A minibinder against a DUF4369 domain-containing protein

The binder covered a patch of strands and loops where charged side chains lay beside aromatic and aliphatic ones. That surface belonged to a DUF4369 domain-containing protein from Hymenobacter sp. All structures and binding effects here were model predictions, and experiments might show otherwise.

The target sequence, possibly one domain of the protein: MKILCFVLLLLTGGAANAQRIAAKKGLITVDGQPYARFESDGASTLYISSLQNERLFVVKEMVLPNLVVAGVGHSSGNVRYLQYVFTASHTVVETPFPSTEVYFRSITPARQIYAARLFQNGTLDPKAVADFVTNNGTPFSDRQRQLAPLPATSTE

The starting binder, 78 residues long: DGDEDEEDEKKMAAYAKMYRSIDDDGGLTEEQIRERIRSFREKNGATFDELKEALKKVNLSPETRALIEKIIDSLEKE

Every substitution was made in the binder. Each candidate was built on and compared with the template, the best design up to that point.

1. The first candidate combined D to L at position 23 with K to E at position 57. D23 had salt-bridged target R80 and hydrogen-bonded through its backbone to N78, while K57 grazed target G42, A43 and Y103. It ranked lower, with no reliably placed complex. Losing the salt bridge may have hurt, but either substitution could have been responsible.

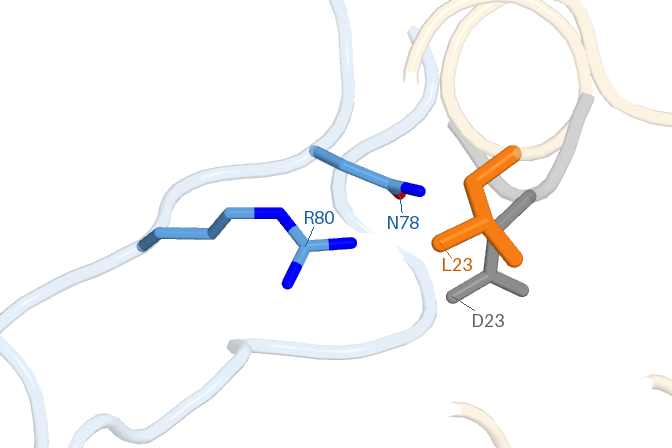
D to L at position 23 near target N78 and R80, overlaid on the template's pose, with the old side chain gray, the new orange and target residues blue. The close-ups each come from a single predicted structure, whose polar contacts are dashed; the discussion ignores those that don't recur across predictions.

2. Next came M to V at position 12 and N to E at position 59. M12 had rested on target Y103, and N59 had met target S44, E61 and R80. The pair ranked lower, and its docking was uncertain. A carboxylate beside target E61 may have been repelled, or valine may have fallen short of Y103.

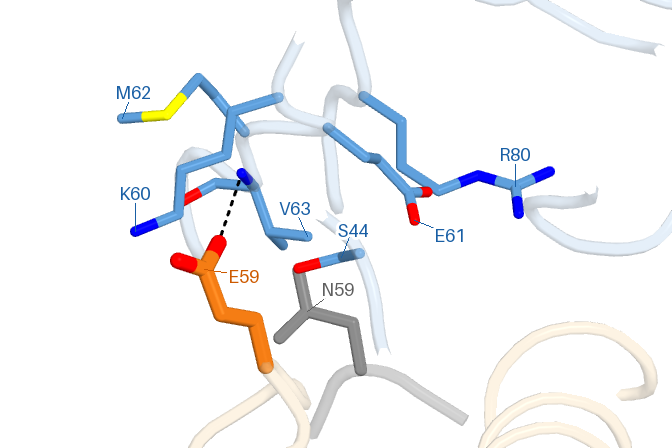
N to E at position 59, with target S44, E61 and R80.

3. A to S at position 13, which skimmed target V102 and Y103, accompanied N to V at position 59, in the loop against target S44 and E61. This candidate ranked higher and became the template. S13 remained marginal, while V59 packed against target E61 and V63 and kept the backbone hydrogen bond to R80. Nonpolar contact with V63 was the likelier explanation, though neither substitution was tested alone.

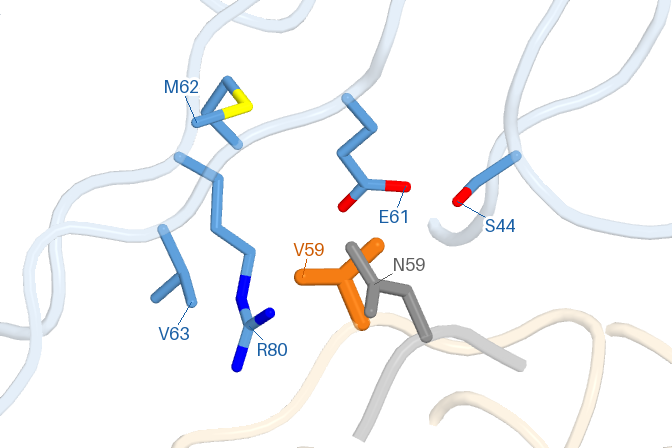
N to V at position 59, with target E61, V63 and R80.

4. S to L at position 61 replaced a loop serine that scarcely reached target V63. The design ranked far higher and was carried forward. Leucine lay against target V63 and P65, probably covering a hydrophobic patch that serine was too small and polar to use.

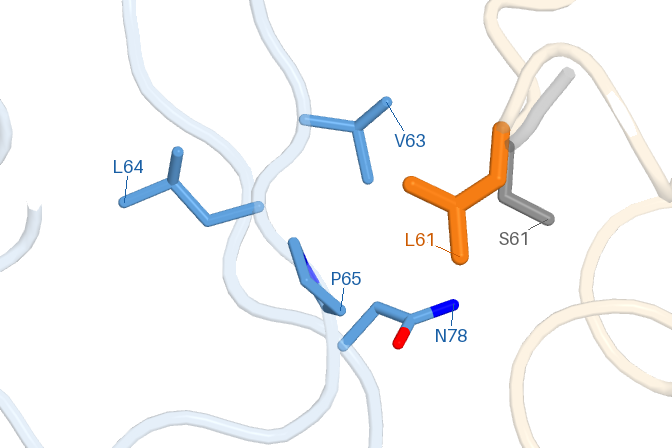
S to L at position 61, with target V63 and P65.

5. S to G at position 13 was paired with R to V at position 20. S13 had brushed target V102 and Y103, while R20 salt-bridged target E61, hydrogen-bonded to the V102 backbone and leaned on R80, F97 and V102. The ranking hardly moved, and the template stayed. V20 kept only packing against R80. Relief from having two arginines close together may have offset the lost contacts.

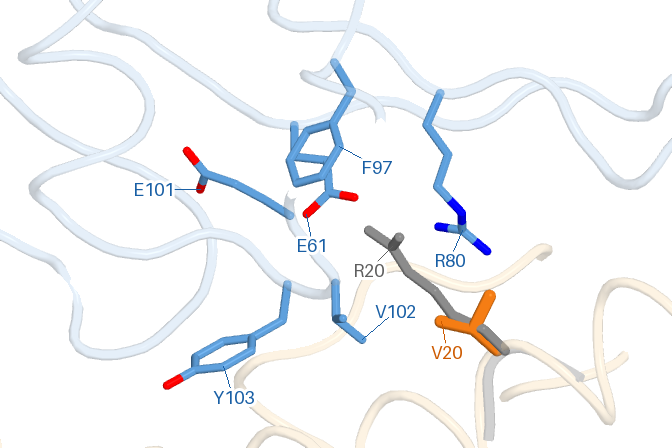
R to V at position 20, with target E61, R80, F97 and V102.

6. M to L at position 12, against target Y103, came with K to W at position 57, on the fringe of target G42, A43 and Y103. The result ranked far lower. L12 still met Y103, and W57 only grazed target G42 and S44. These small contact differences did not explain the drop.

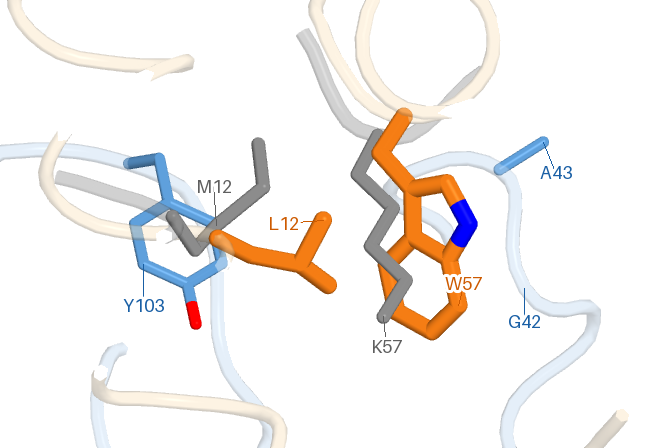
K to W at position 57 and M to L at position 12, with target G42, A43 and Y103.

7. R to M at position 20 and D to I at position 23 replaced the salt-bridge partners of target E61 and R80, respectively. D23 had also hydrogen-bonded to target N78. This candidate ranked far lower. M20 lay on target R80 and I23 on G77 and N78, while binder D24 and V59 lost their polar links to R80, and L61 left V63. Since R20 had been replaced earlier at little cost, suspicion fell more on position 23.

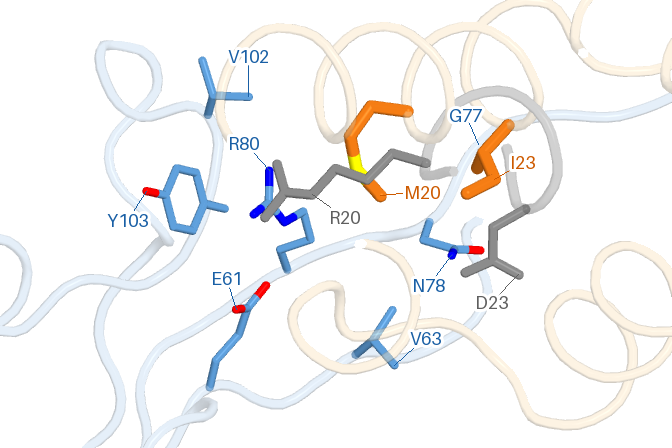
R to M at position 20 and D to I at position 23, with target E61, N78 and R80.

8. D to T at position 23 changed only the aspartate bonded to target N78 and R80. It ranked far lower. Threonine touched N78 without the hydrogen bonds or salt bridge, suggesting that a hydroxyl could not stand in for the carboxylate.

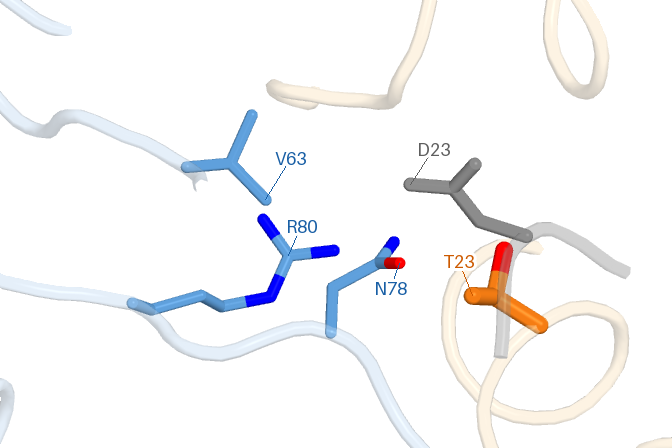
D to T at position 23, with target N78 and R80.

9. K to R at position 57, at the edge of target G42, A43 and Y103, joined V to F at position 59, against target E61 and V63. Together they ranked far lower. R57 stayed peripheral and F59 kept valine's partners, but binder L61 lost target P65. The bulky ring may have displaced the loop.

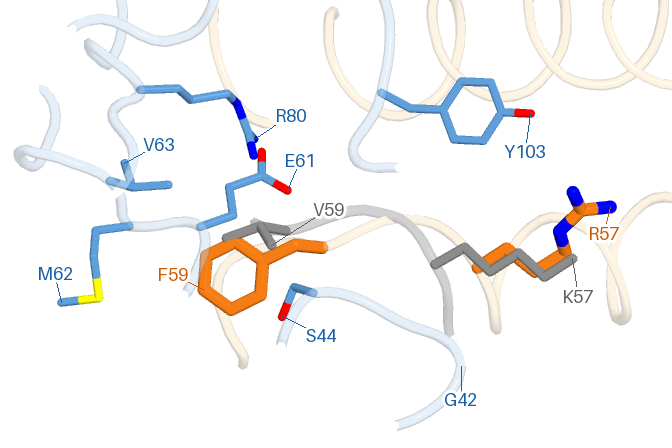
V to F at position 59 and K to R at position 57, with target G42, E61, V63 and Y103.

10. A to I at position 16, facing target V102 and Y103, was combined with G to K at position 27, which had no lasting target contact. The candidate ranked higher and took over as template. I16 packed on Y103, and K27 remained clear of the target. Binder S13 gained packing on V102, D24 on G77, and K57 hydrogen-bonded to the G42 backbone, although R20 stopped packing on V102 and L61 on V63. The larger side chain may have reseated the first helix, but its effect was not isolated.

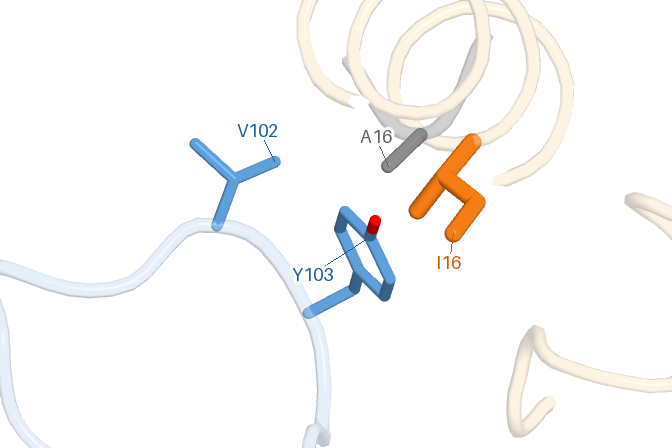
A to I at position 16, with target V102 and Y103.

11. I to L at position 16 and D to I at position 24 altered residues that had contacted target Y103 and the G77–N78 loop, respectively. The design ranked far lower, and no dependable binding geometry emerged. Isoleucine could not replace the side-chain hydrogen bonding of D24 to N78, a plausible cause, though leucine may also have fitted poorly.

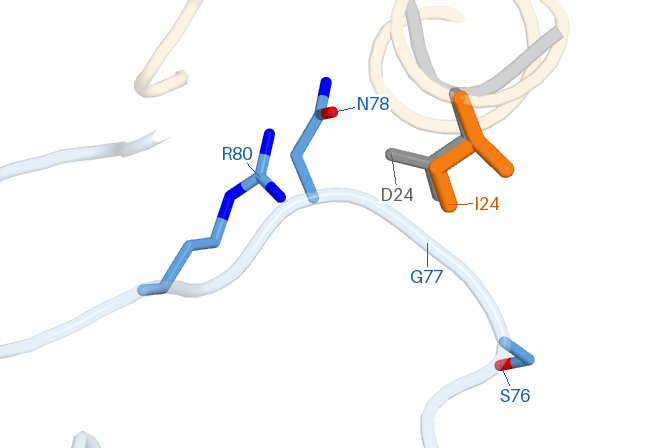
D to I at position 24, overlaid on the template's pose, with target G77, N78 and R80.

12. This candidate carried M to L at position 12, S to R at position 13 and L to K at position 61, where the old residues touched target Y103, V102 and P65, respectively. It ranked far lower. Those contacts persisted, but R13 also reached Y103 and approached target R105, while binder E9 traded its R105 salt bridge for a hydrogen bond to Y103. Charge repulsion and a lysine on the hydrophobic patch were both possible causes.

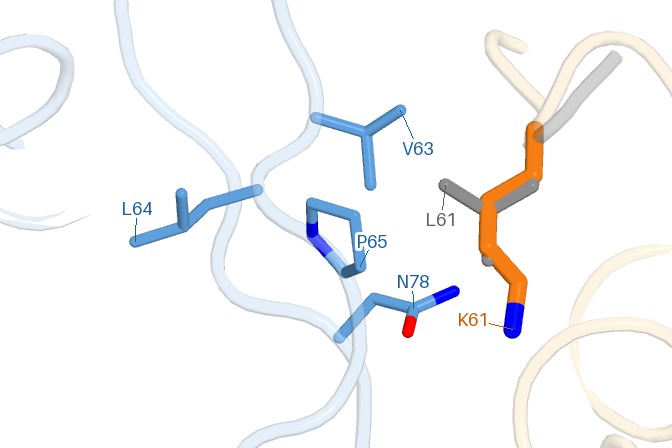
L to K at position 61, with target V63 and P65.

13. E to L at position 4, E to D at position 9 and K to R at position 17 came together. E4 had brushed target K24, E9 salt-bridged R105, and K17 rested on V102. A higher ranking made this the template. L4 skimmed Y103 and R17 stayed on V102, while D9 kept the salt bridge and both packed against and hydrogen-bonded to Y103. The shorter acid perhaps suited both partners, though the credit could not be divided.

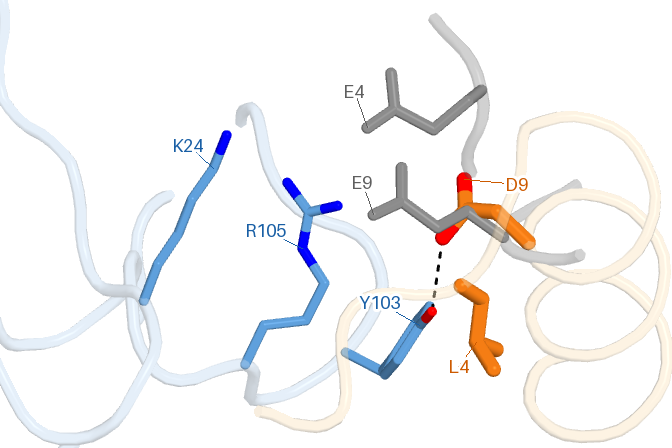
E to D at position 9 and E to L at position 4, with target K24, Y103 and R105.

14. S to A at position 21, R to K at position 38 and L to E at position 75 involved no persistent target contacts. The candidate ranked about level and was not kept. The new residues also stayed off the interface, which probably explained the tolerance.

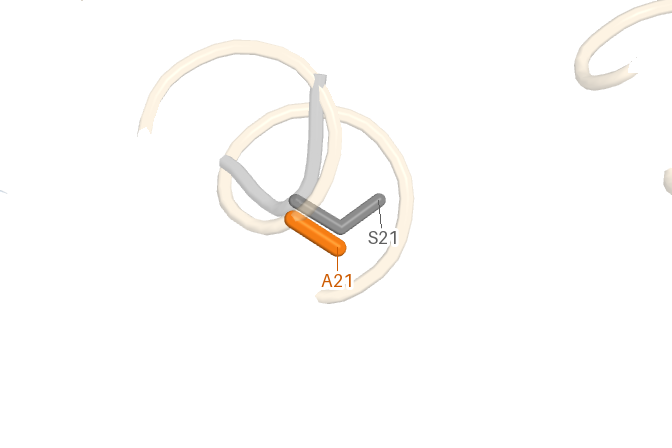
S to A at position 21, with no target residue close enough to draw.

15. D to S at position 5 and L to H at position 55 changed residues with no regular hold on the target. The ranking was essentially unchanged, as was the template. Neither replacement engaged the target.

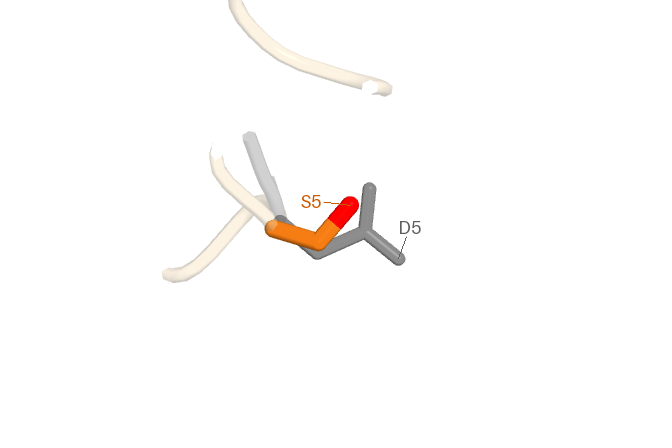
D to S at position 5, with no target residue nearby.

16. D to G at position 9 removed the side chain linking target Y103 and R105. It ranked lower. Glycine held neither, and binder K57 lost its packing on Y103. The aspartate's contacts apparently mattered, although glycine may also have loosened the helix.

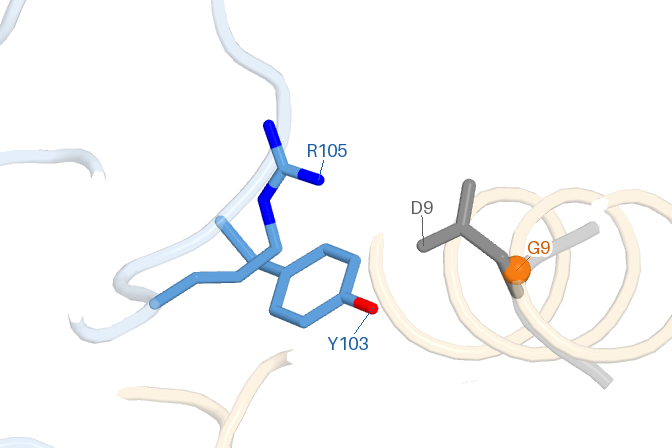
D to G at position 9, with target Y103 and R105.

17. D to Y at position 23, hydrogen-bonded to target N78, was joined by V to L at position 59, against target E61, M62 and V63. This pair ranked far lower. L59 kept those neighbors, but Y23 merely packed on V63 and N78, and binder D24 lost G77 and the N78 backbone. Disrupted hydrogen bonding again seemed the likely cost.

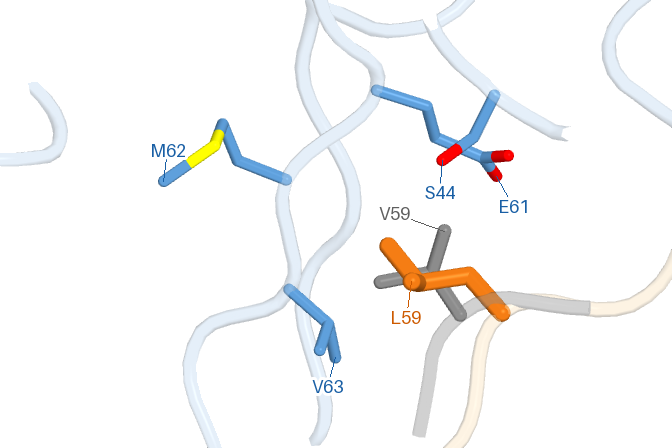
V to L at position 59, with target E61, M62 and V63.

18. D to W at position 9, K to L at position 56 and V to Q at position 59 were combined. D9 had engaged target Y103 and R105, K56 grazed A43, and V59 covered E61 through V63. The candidate ranked far lower. W9 lay on V102, Y103 and R105 without polar bonds, L56 stayed marginal, and Q59 exchanged M62 for S44 and a backbone bond to R80. Added bulk probably failed to compensate for the lost acid and nonpolar valine.

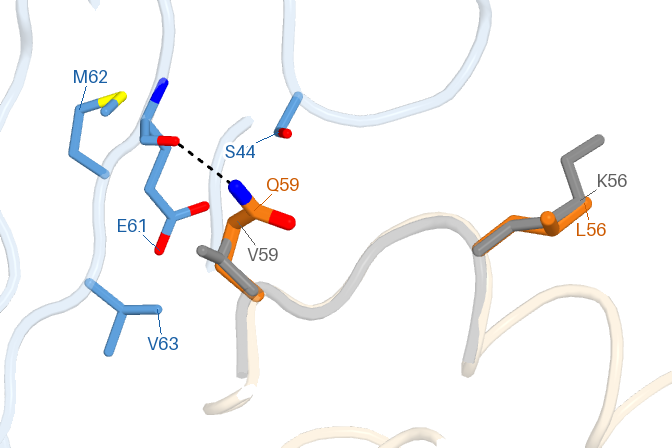
V to Q at position 59 and K to L at position 56, with target S44, E61, M62 and V63.

19. I to V at position 71 shortened a fourth-helix residue with no sustained target contact. It ranked about the same and was not adopted. Valine likewise stayed off the interface.

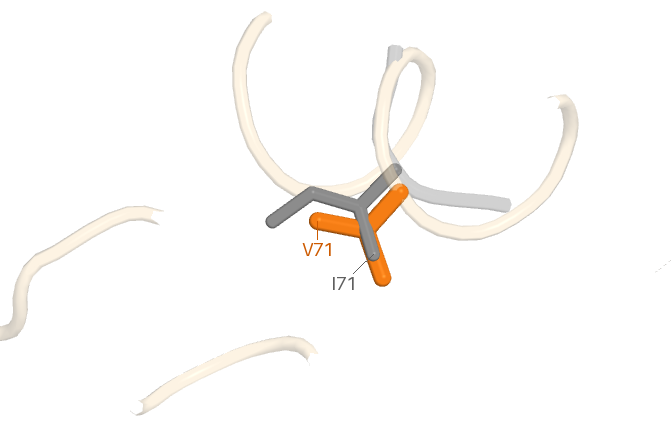
I to V at position 71, with no target residue in range.

Candidate 13 was the best overall, ranking far higher than the start with a confidently predicted interface. It carried L4, D9, S13, I16, R17, K27, V59 and L61.

Its sequence: DGDLDEEDDKKMSAYIRMYRSIDDDGKLTEEQIRERIRSFREKNGATFDELKEALKKVVLLPETRALIEKIIDSLEKE

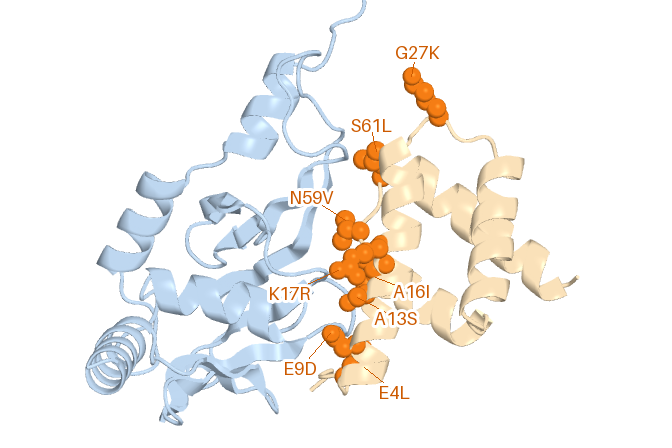
The final complex, with the target pale blue, the binder pale orange and side chains differing from the start as orange spheres.

The predictions favored a first helix with an acid at binder position 9 for target Y103 and R105, nonpolar M12 and I16 against Y103, and aspartates at 23 and 24 for the loop around target N78. In the binder loop they favored a compact valine at 59 against target E61 through V63, and leucine at 61 on V63 and P65. Single substitutions gave the clearest support to L61, D23 and D9, while the other preferences came from combinations. Binder R20 appeared replaceable despite its many contacts, and the substitutions tried away from the interface mattered little on their own.

The predictions argued against removing the acid at binder position 9 or 23. More tentatively, they disfavored replacing M12, D24 or K57, putting a larger or charged residue at 59, placing lysine at 61, or bringing positive charge near target R105.